# A nanobody against a Thermoproteaceae small nuclear ribonucleoprotein

The starting design was a 122-residue nanobody modelled against the strands of a small nuclear ribonucleoprotein from Thermoproteaceae. Every structure and binding effect described here was computed, not measured.

Target sequence: MSNKAQQLKLPSPLKVLSKMVNKVVVARLKGDVVVRGILSIYDSCMNLVLDEAEELDKNGATKMKYGRILIRGSQIIYISSEEAAA

Starting design: EVQLVESGGRLVRTGGSLRLSCAASGFTESIFVAGWFRQAPGKEREVVAAIFVGTGTTWHADSVKGRFTISRDNAKNTVYLQMNSLKPEDTAVYYCAADDDGITYGDRLDYWGQGTQVTVSS

Backbone model:
Amino acid sequence: MSNKAQQLKLPSPLKVLSKMVNKVVVARLKGDVVVRGILSIYDSCMNLVLDEAEELDKNGATKMKYGRILIRGSQIIYISSEEAAA
Amino acid sequence: EVQLVESGGRLVRTGGSLRLSCAASGFTESIFVAGWFRQAPGKEREVVAAIFVGTGTTWHADSVKGRFTISRDNAKNTVYLQMNSLKPEDTAVYYCAADDDGITYGDRLDYWGQGTQVTVSS
């Protein structure tokens, strides 16, 4: 019972994502790839559509511009709102 | 091995409706996303709509939201684009495309159909 109540107070990953829709996010993907873009769509498997997406280098500078990318949820190591996630 | 064949493109009047079909052969569980793209004469190819195959979640470009709907029939390995309230600016060659990579970059998908012409007259 106590674990259930404590778990109900922690935001689920999908609930956190819902607050990021139409905002700039940074996602770290498998293969040491970091992308930044506007979160357009997510789903229950954490598949994502990012608009105006850019790949970042290790210093957070733009390495490559992609436009729209679609990411399978299994590729995501972590995702956060626009912060110093470069 | 994956082959995509579009059908259903034709001449239609402004305000009319049209349904495009994309029959797929060789689809496997590894296919990540399928979608519809279009290219009008003298313009760059643009994505119209996409569907994540595993979840059925859809995405539509702003220019077609409310008018076009992508869908999939799992039993027939067929992807559809229902186009309503058609306008002359929807005139284009429409392409079905699919990708099995975990990341799909813009219009760089691995599998493409031949295209089907949609012409909307005034």

Residues are numbered sequentially along each chain, not by an antibody scheme.

The binder's CDR3 lay alongside a target strand, with Gly102, Thr104 and Gly106 making backbone hydrogen bonds to the target's Arg72, Leu70 and Arg68, respectively. Between them, Ile103 touched target Leu29, and Tyr105 rested on target Tyr66 and Ile69. In CDR1, Phe32 covered the target's Leu70, Ile71 and Arg72, and Val33 met the same leucine.

CDR2 set Phe52 against target Asn47, Val49 and Leu70, while Thr55 and Thr57 both hydrogen-bonded to target Asp43. The binder's Trp59 hydrogen-bonded to target Ser40 and lay over Ile41, Val49 and Arg68. Framework Val47 also reached that arginine.

Each mutant was made from, and compared with, the best design so far, called the template.

## The CDR3 strand and the aromatic contacts

The mutant with arginine in place of Gly102 was compared with the template, and its predicted binding was far worse. The glycine had paired with the backbone of target Arg72, whereas the mutant could not be placed reliably. A long, positive side chain may be hard to accommodate beside that arginine.

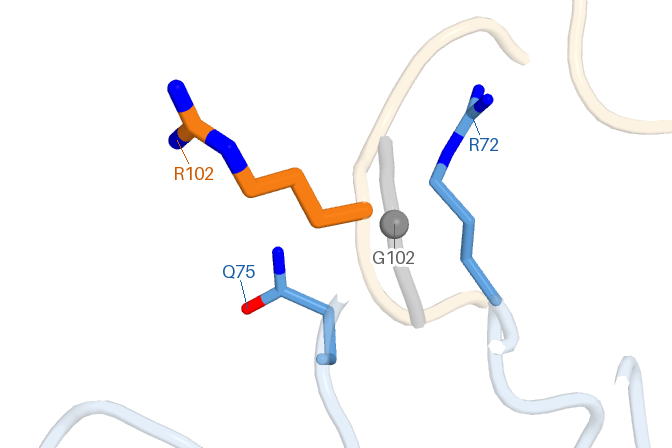
Arginine in place of Gly102 near target Arg72 and Gln75, with the old residue in gray, the new in orange and the target's in blue. Each close-up shows one of several predicted models, with close polar atoms joined by dashes; the discussion ignores those that don't recur across predictions.

Introduced into the binder, valine in place of Tyr105 left the predicted affinity about the same. Valine touched target Tyr66 and Ile69 just as tyrosine had, suggesting that these contacts did not require an aromatic ring. The template kept its tyrosine.

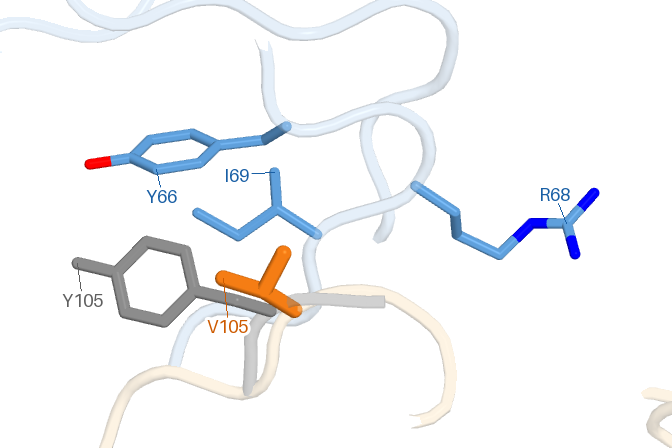
Valine in place of Tyr105, with target Tyr66, Arg68 and Ile69.

Consider isoleucine in place of Phe52: it greatly hurt modelled binding. The ring had spanned target Asn47, Val49 and Leu70, and without it no dependable pose emerged. Isoleucine is also hydrophobic, so the flat shape and reach of phenylalanine probably mattered.

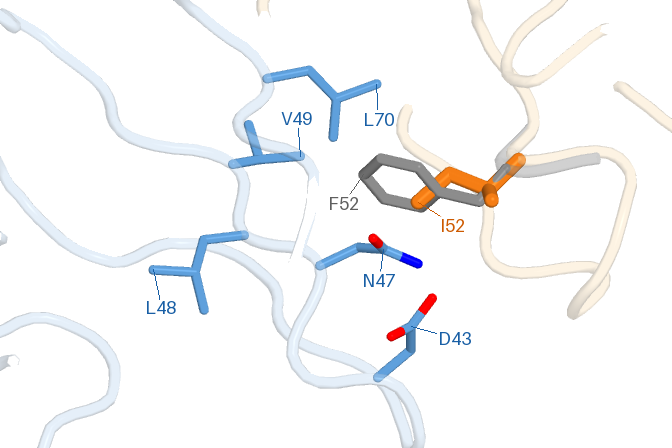
Isoleucine in place of Phe52, with target Asn47, Val49 and Leu70.

With leucine in place of Phe52 and threonine in place of Asp100, the expected affinity was lower. The binder gave up the same ring, along with an aspartate that had only grazed target Arg72, and its position became uncertain. This fitted a preference for phenylalanine at 52, although the two effects could not be separated.

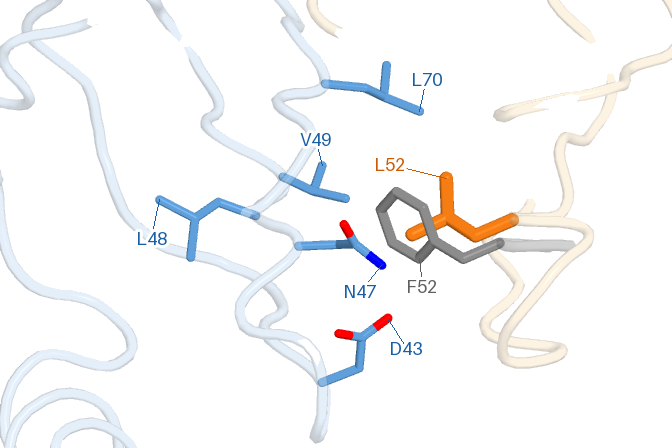
Leucine in place of Phe52, with target Asn47, Val49 and Leu70.

What alanine in place of Phe32 and tyrosine in place of Thr104 produced was weaker predicted binding. No trustworthy complex was obtained. Alanine could hardly cover target Leu70, Ile71 and Arg72 as the ring had, and tyrosine may have disturbed the backbone pairing with Leu70. Either could account for the loss.

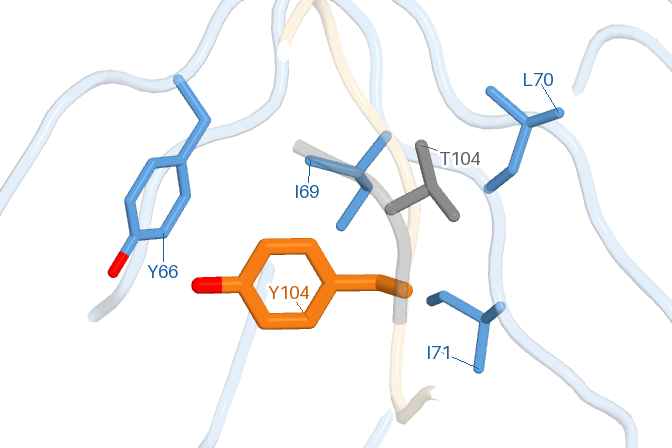
Tyrosine in place of Thr104, laid onto the template's pose beside target Ile69, Leu70 and Ile71.

With lysine in place of Ser30 and aspartate in place of Phe32, the binder was predicted to hold the target far less firmly. Ser30 had just brushed target Arg72, which lysine might repel, while aspartate would put a charge against the target's nonpolar Leu70 and Ile71. The mutant had no settled pose in which to check either idea.

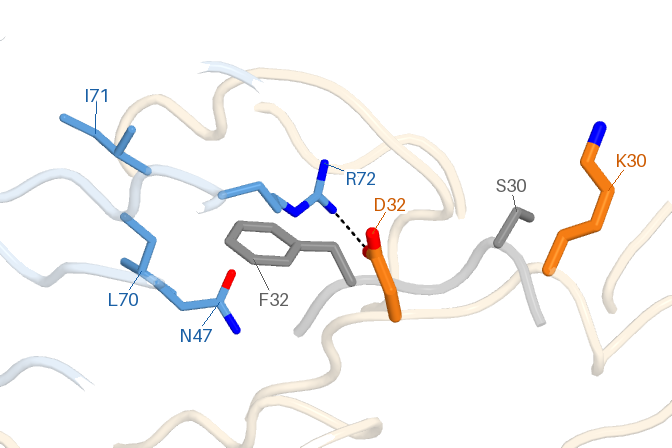
Lysine in place of Ser30 and aspartate in place of Phe32, with target Leu70, Ile71 and Arg72.

## The Asp43 patch and the neighbouring strands

The mutant carrying leucine in place of Thr55 was computed to bind far worse than the template. Threonine had hydrogen-bonded to target Asp43 and nestled against Cys45, but the mutant's placement was unresolved. Leucine is larger and has no hydroxyl, so this site appeared to suit a small hydrogen-bond donor.

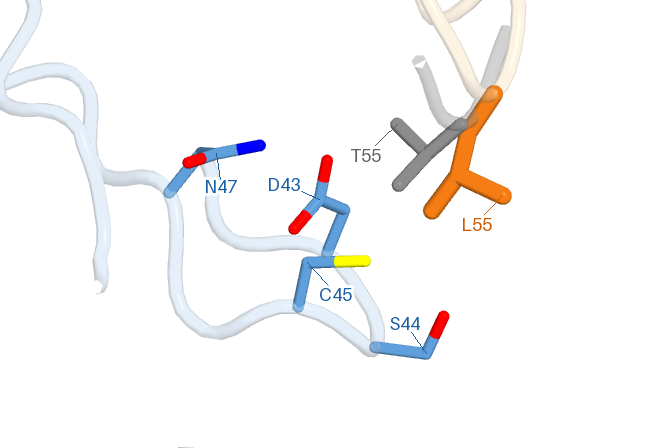
Leucine in place of Thr55, with target Asp43, Ser44 and Cys45.

Introduced together, lysine in place of Phe32 and alanine in place of Gly102 severely compromised the predicted affinity. Both original residues had met target Arg72, one by packing and the other through its backbone. Lysine may have brought an unwelcome charge and alanine some crowding, but the model was too uncertain to say.

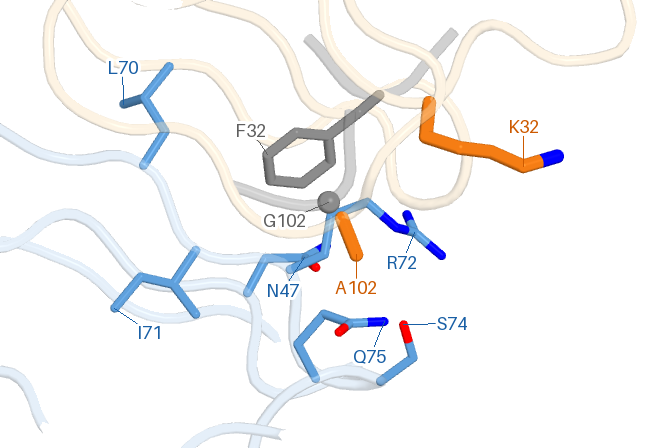
Lysine in place of Phe32 and alanine in place of Gly102, with target Leu70, Arg72 and Gln75.

Next came asparagine in place of Phe52 with valine in place of Arg108, which badly hurt computed binding. No reliable arrangement was found. Arg108 had made only glancing contact with target Tyr66, so losing the ring over target Val49 and Leu70 seemed the likelier cause, though it was not isolated.

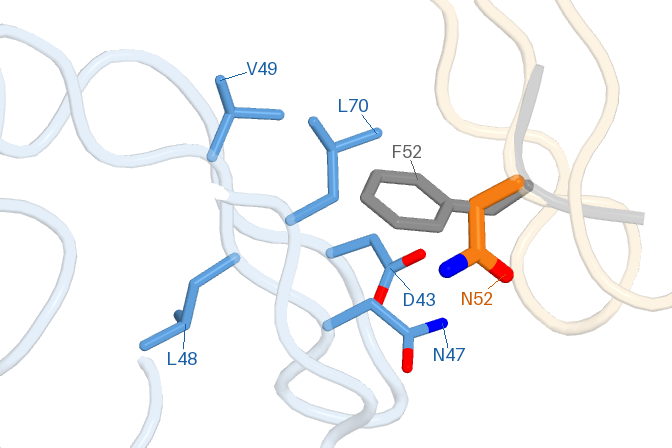
Asparagine in place of Phe52, laid onto the template's pose near target Asn47, Val49 and Leu70.

After histidine was put in place of Tyr105 and tyrosine in place of Arg108, the predicted affinity was far lower. Both original side chains had lain by target Tyr66, and the mutant could not be positioned with confidence. Since valine had been tolerated at 105 and Arg108 had hardly touched the target, the contacts did not explain so large a loss.

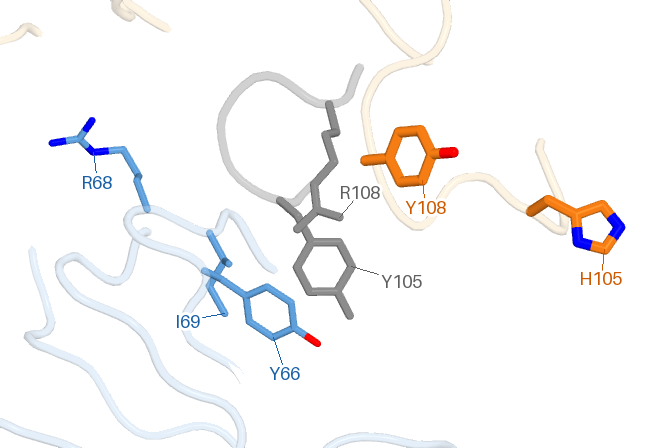
Histidine in place of Tyr105 and tyrosine in place of Arg108, laid onto the template's pose by target Tyr66, Arg68 and Ile69.

Asparagine in place of Thr57 and threonine in place of Gly102 produced much weaker modelled binding. The pair altered two hydrogen-bonding sites at once, facing target Asp43 and Arg72 respectively, and left no convincing pose. Disruption at either could have been responsible. The starting design remained the template.

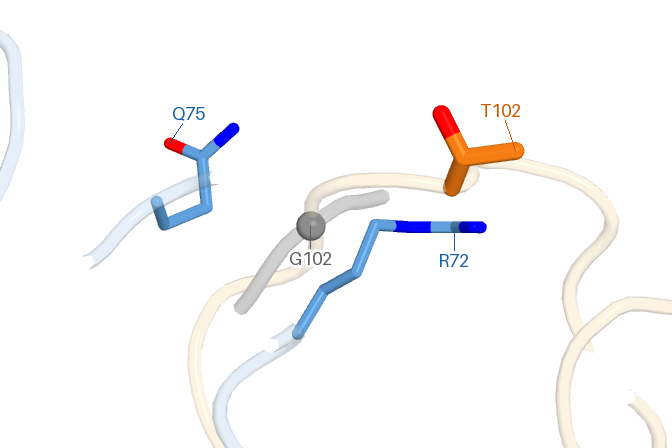
Threonine in place of Gly102, laid onto the template's pose next to target Arg72 and Gln75.

## Around the target's Arg72 and Tyr66

With serine in place of Asp101, the binder was predicted to hold the target more firmly. Aspartate had made no lasting contact, whereas serine lightly touched target Arg72, and the binder's Phe32 gained contact with target Asn47. So light a touch suggested an indirect benefit, perhaps a loop that settled better without the charge. This mutant became the template.

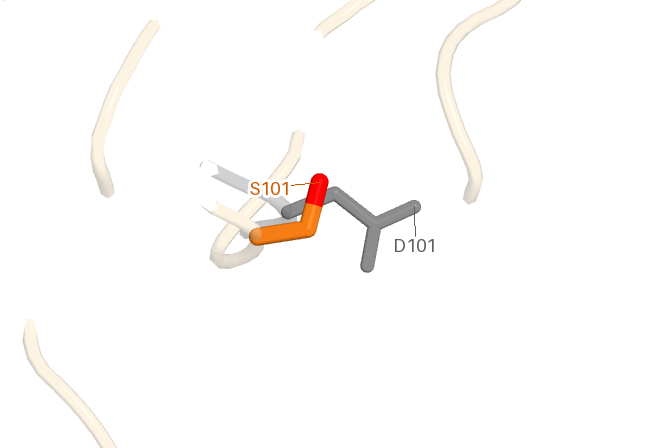
Serine in place of Asp101, with no target residue close enough to draw.

Against this template, the mutant with leucine in place of Phe52 and aspartate in place of Gly102 was predicted to bind worse. Phenylalanine had reached target Asn47, Leu48, Val49 and Leu70, but leucine kept only Asn47. Aspartate preserved the backbone bond to target Arg72, added a salt bridge to it and touched Gln75, so a side chain could fit at 102.

Elsewhere, the binder's Ser30 gained a backbone hydrogen bond to target Arg72, its Ile103 traded target Leu29 and Gln75 for Ile69, and its Trp59 left target Arg68. The lost packing may have outweighed the new polar contacts. Neither replacement was kept.

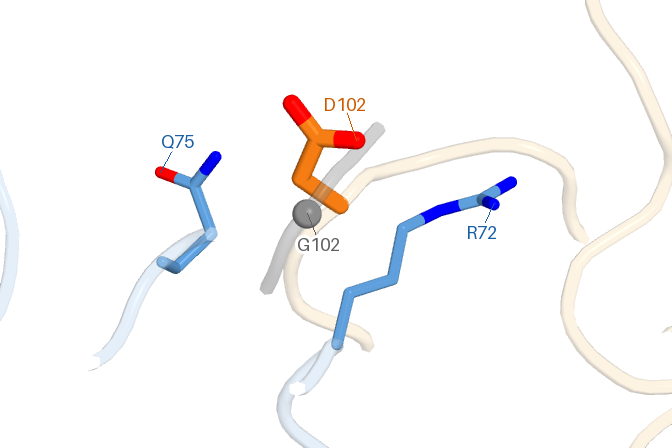
Aspartate in place of Gly102, with target Arg72 and Gln75.

Introduced into the binder, arginine in place of Tyr105 improved the expected affinity. Arginine stayed against target Tyr66 but released Ile69, which the binder's Ile103 picked up. The binder's Trp59 moved from target Arg68 to Leu70, a contact that Phe52 gave up, and its Asp100 gained a backbone hydrogen bond to target Arg72. Arginine can lie against an aromatic ring while keeping its charge solvated, although the gain may have come from the wider repacking. The replacement was carried forward.

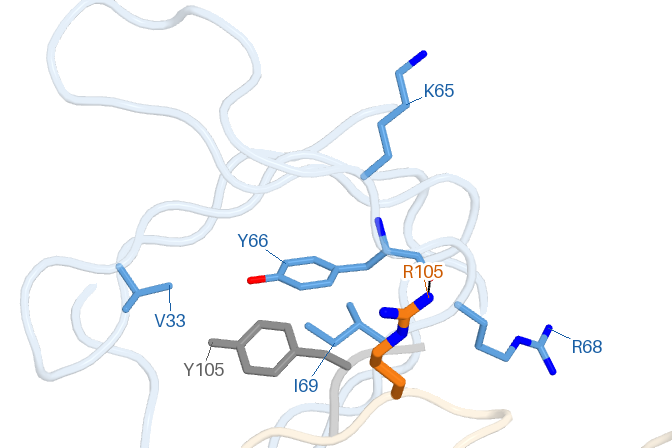
Arginine in place of Tyr105, with target Lys65, Tyr66, Arg68 and Ile69.

Take isoleucine in place of Phe32 together with valine in place of Ile103: the pair greatly hurt predicted binding. Phe32 had covered target Asn47, Leu70, Ile71 and Arg72, while Ile103 had reached target Leu29, Ile69 and Gln75. The mutant had no well-defined pose. Both replacements were hydrophobic but smaller, and may have left these surfaces underfilled.

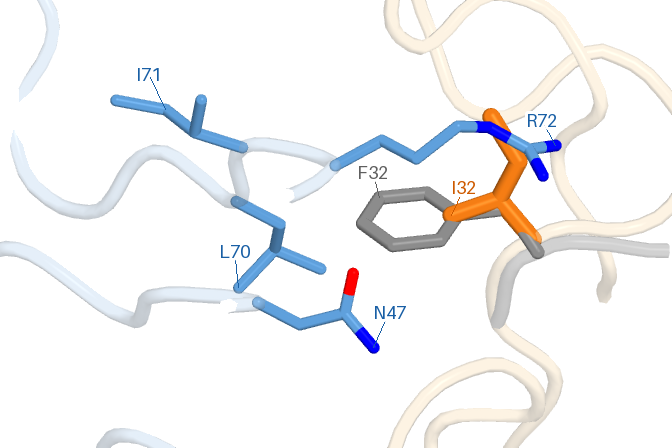
Isoleucine in place of Phe32, laid onto the template's pose against target Asn47, Leu70, Ile71 and Arg72.

After glutamate was put in place of Asp100, the computed affinity was far lower. The backbone hydrogen bond to target Arg72 dwindled to a faint contact, while the binder's Trp59 regained target Arg68. The charge was unchanged, which pointed to side-chain length or loop shape, but these modest shifts did not fully explain the drop.

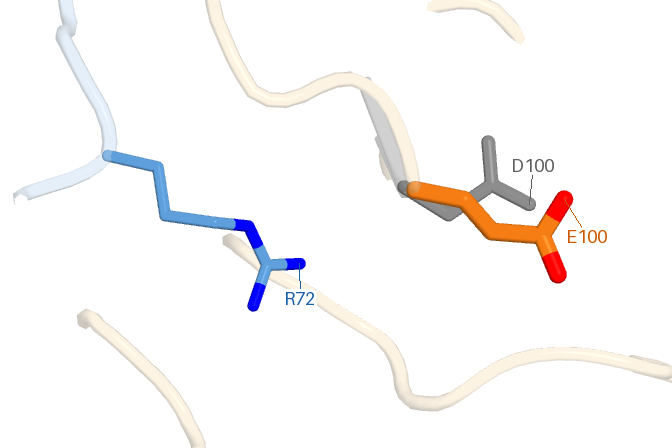
Glutamate in place of Asp100, with target Arg72.

What isoleucine in place of Phe32 and tyrosine in place of Phe52 produced was far weaker predicted binding. Both phenylalanines had met target Asn47, and the mutant could not be seated reliably. Losing the ring at 32 may have sufficed, or the new hydroxyl may have fitted poorly near target Leu48 and Val49.

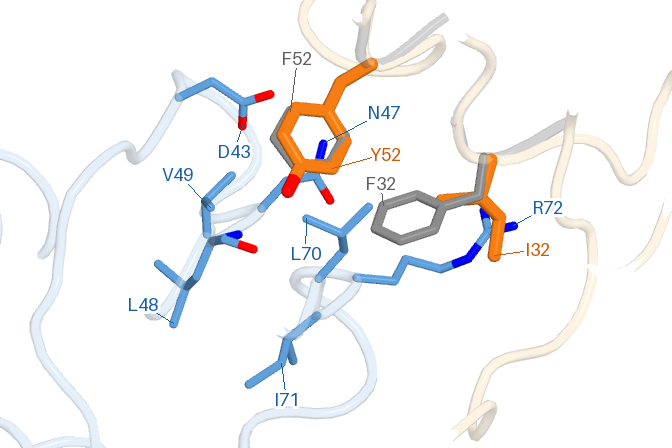
Isoleucine in place of Phe32 and tyrosine in place of Phe52, laid onto the template's pose with target Asn47, Val49, Leu70 and Arg72.

## CDR3 along the target's Leu70 and Arg72

With alanine in place of Thr58 and valine in place of Thr104, the modelled binder held the target more firmly. Position 58 had no persistent target contact before or after. Valine kept threonine's backbone bond and packing with target Leu70, offering a similar branched shape with a less polar surface.

The binder's Arg105 now formed a salt bridge with target Glu55, and its Asp107 lay against target Arg68 and formed another, while its Asp100 lost the bond to target Arg72. Valine may have seated the strand better, but an indirect effect of alanine could not be excluded. Both entered the template.

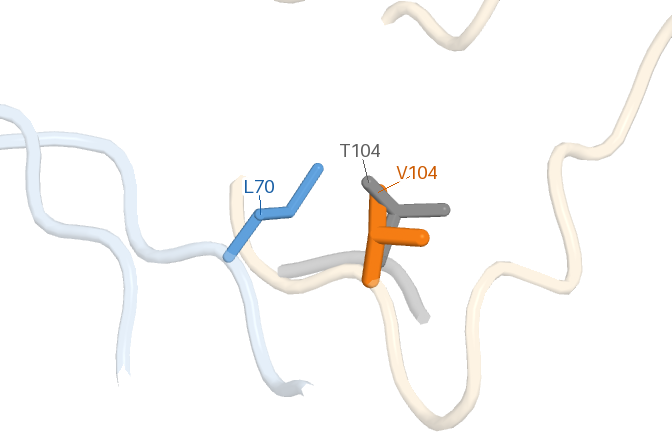
Valine in place of Thr104, with target Leu70.

The mutant with asparagine in place of Ser101 was judged about equivalent to the template in predicted binding. Like serine, asparagine only skimmed target Arg72. The binder's Asp100 recovered its backbone bond to that arginine without evident benefit, and serine was retained.

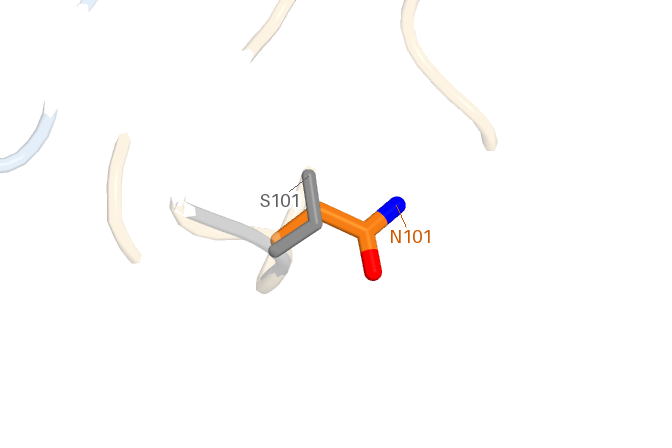
Asparagine in place of Ser101, with no target residue close enough to draw.

## The interface as a whole

The best design carried alanine in place of Thr58, serine in place of Asp101, valine in place of Thr104 and arginine in place of Tyr105. It was predicted to bind far better than the start, with a confidently modelled interface.

Final design: EVQLVESGGRLVRTGGSLRLSCAASGFTESIFVAGWFRQAPGKEREVVAAIFVGTGTAWHADSVKGRFTISRDNAKNTVYLQMNSLKPEDTAVYYCAADDSGIVRGDRLDYWGQGTQVTVSS

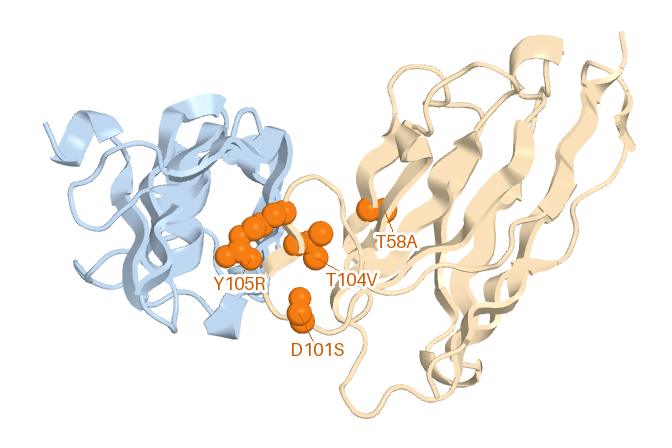
The final complex, with the target in pale blue, the binder in pale orange and the side chains that differ from the start as orange spheres.

The predictions favored a CDR3 whose positions 102, 104 and 106 paired with the backbone of target Arg72, Leu70 and Arg68. The best version used glycine, valine and glycine there, with Ile103 against target Leu29. It had a neutral polar residue at 101, and Arg105 and Asp107 complemented the charges of target Glu55 and Arg68.

Beside that strand, they favored phenylalanine at binder positions 32 and 52, which with Trp59 covered the target surface around Asn47, Val49 and Leu70. A small hydroxyl-bearing residue at 55 suited target Asp43.

The clearest replacements to avoid, each predicted to be very costly alone, were isoleucine at 52, leucine at 55, glutamate at 100 and arginine at 102. Every mutant that gave up Phe32, Phe52 or Gly102 was also predicted to bind worse, although the evidence for Phe32 came entirely from paired replacements.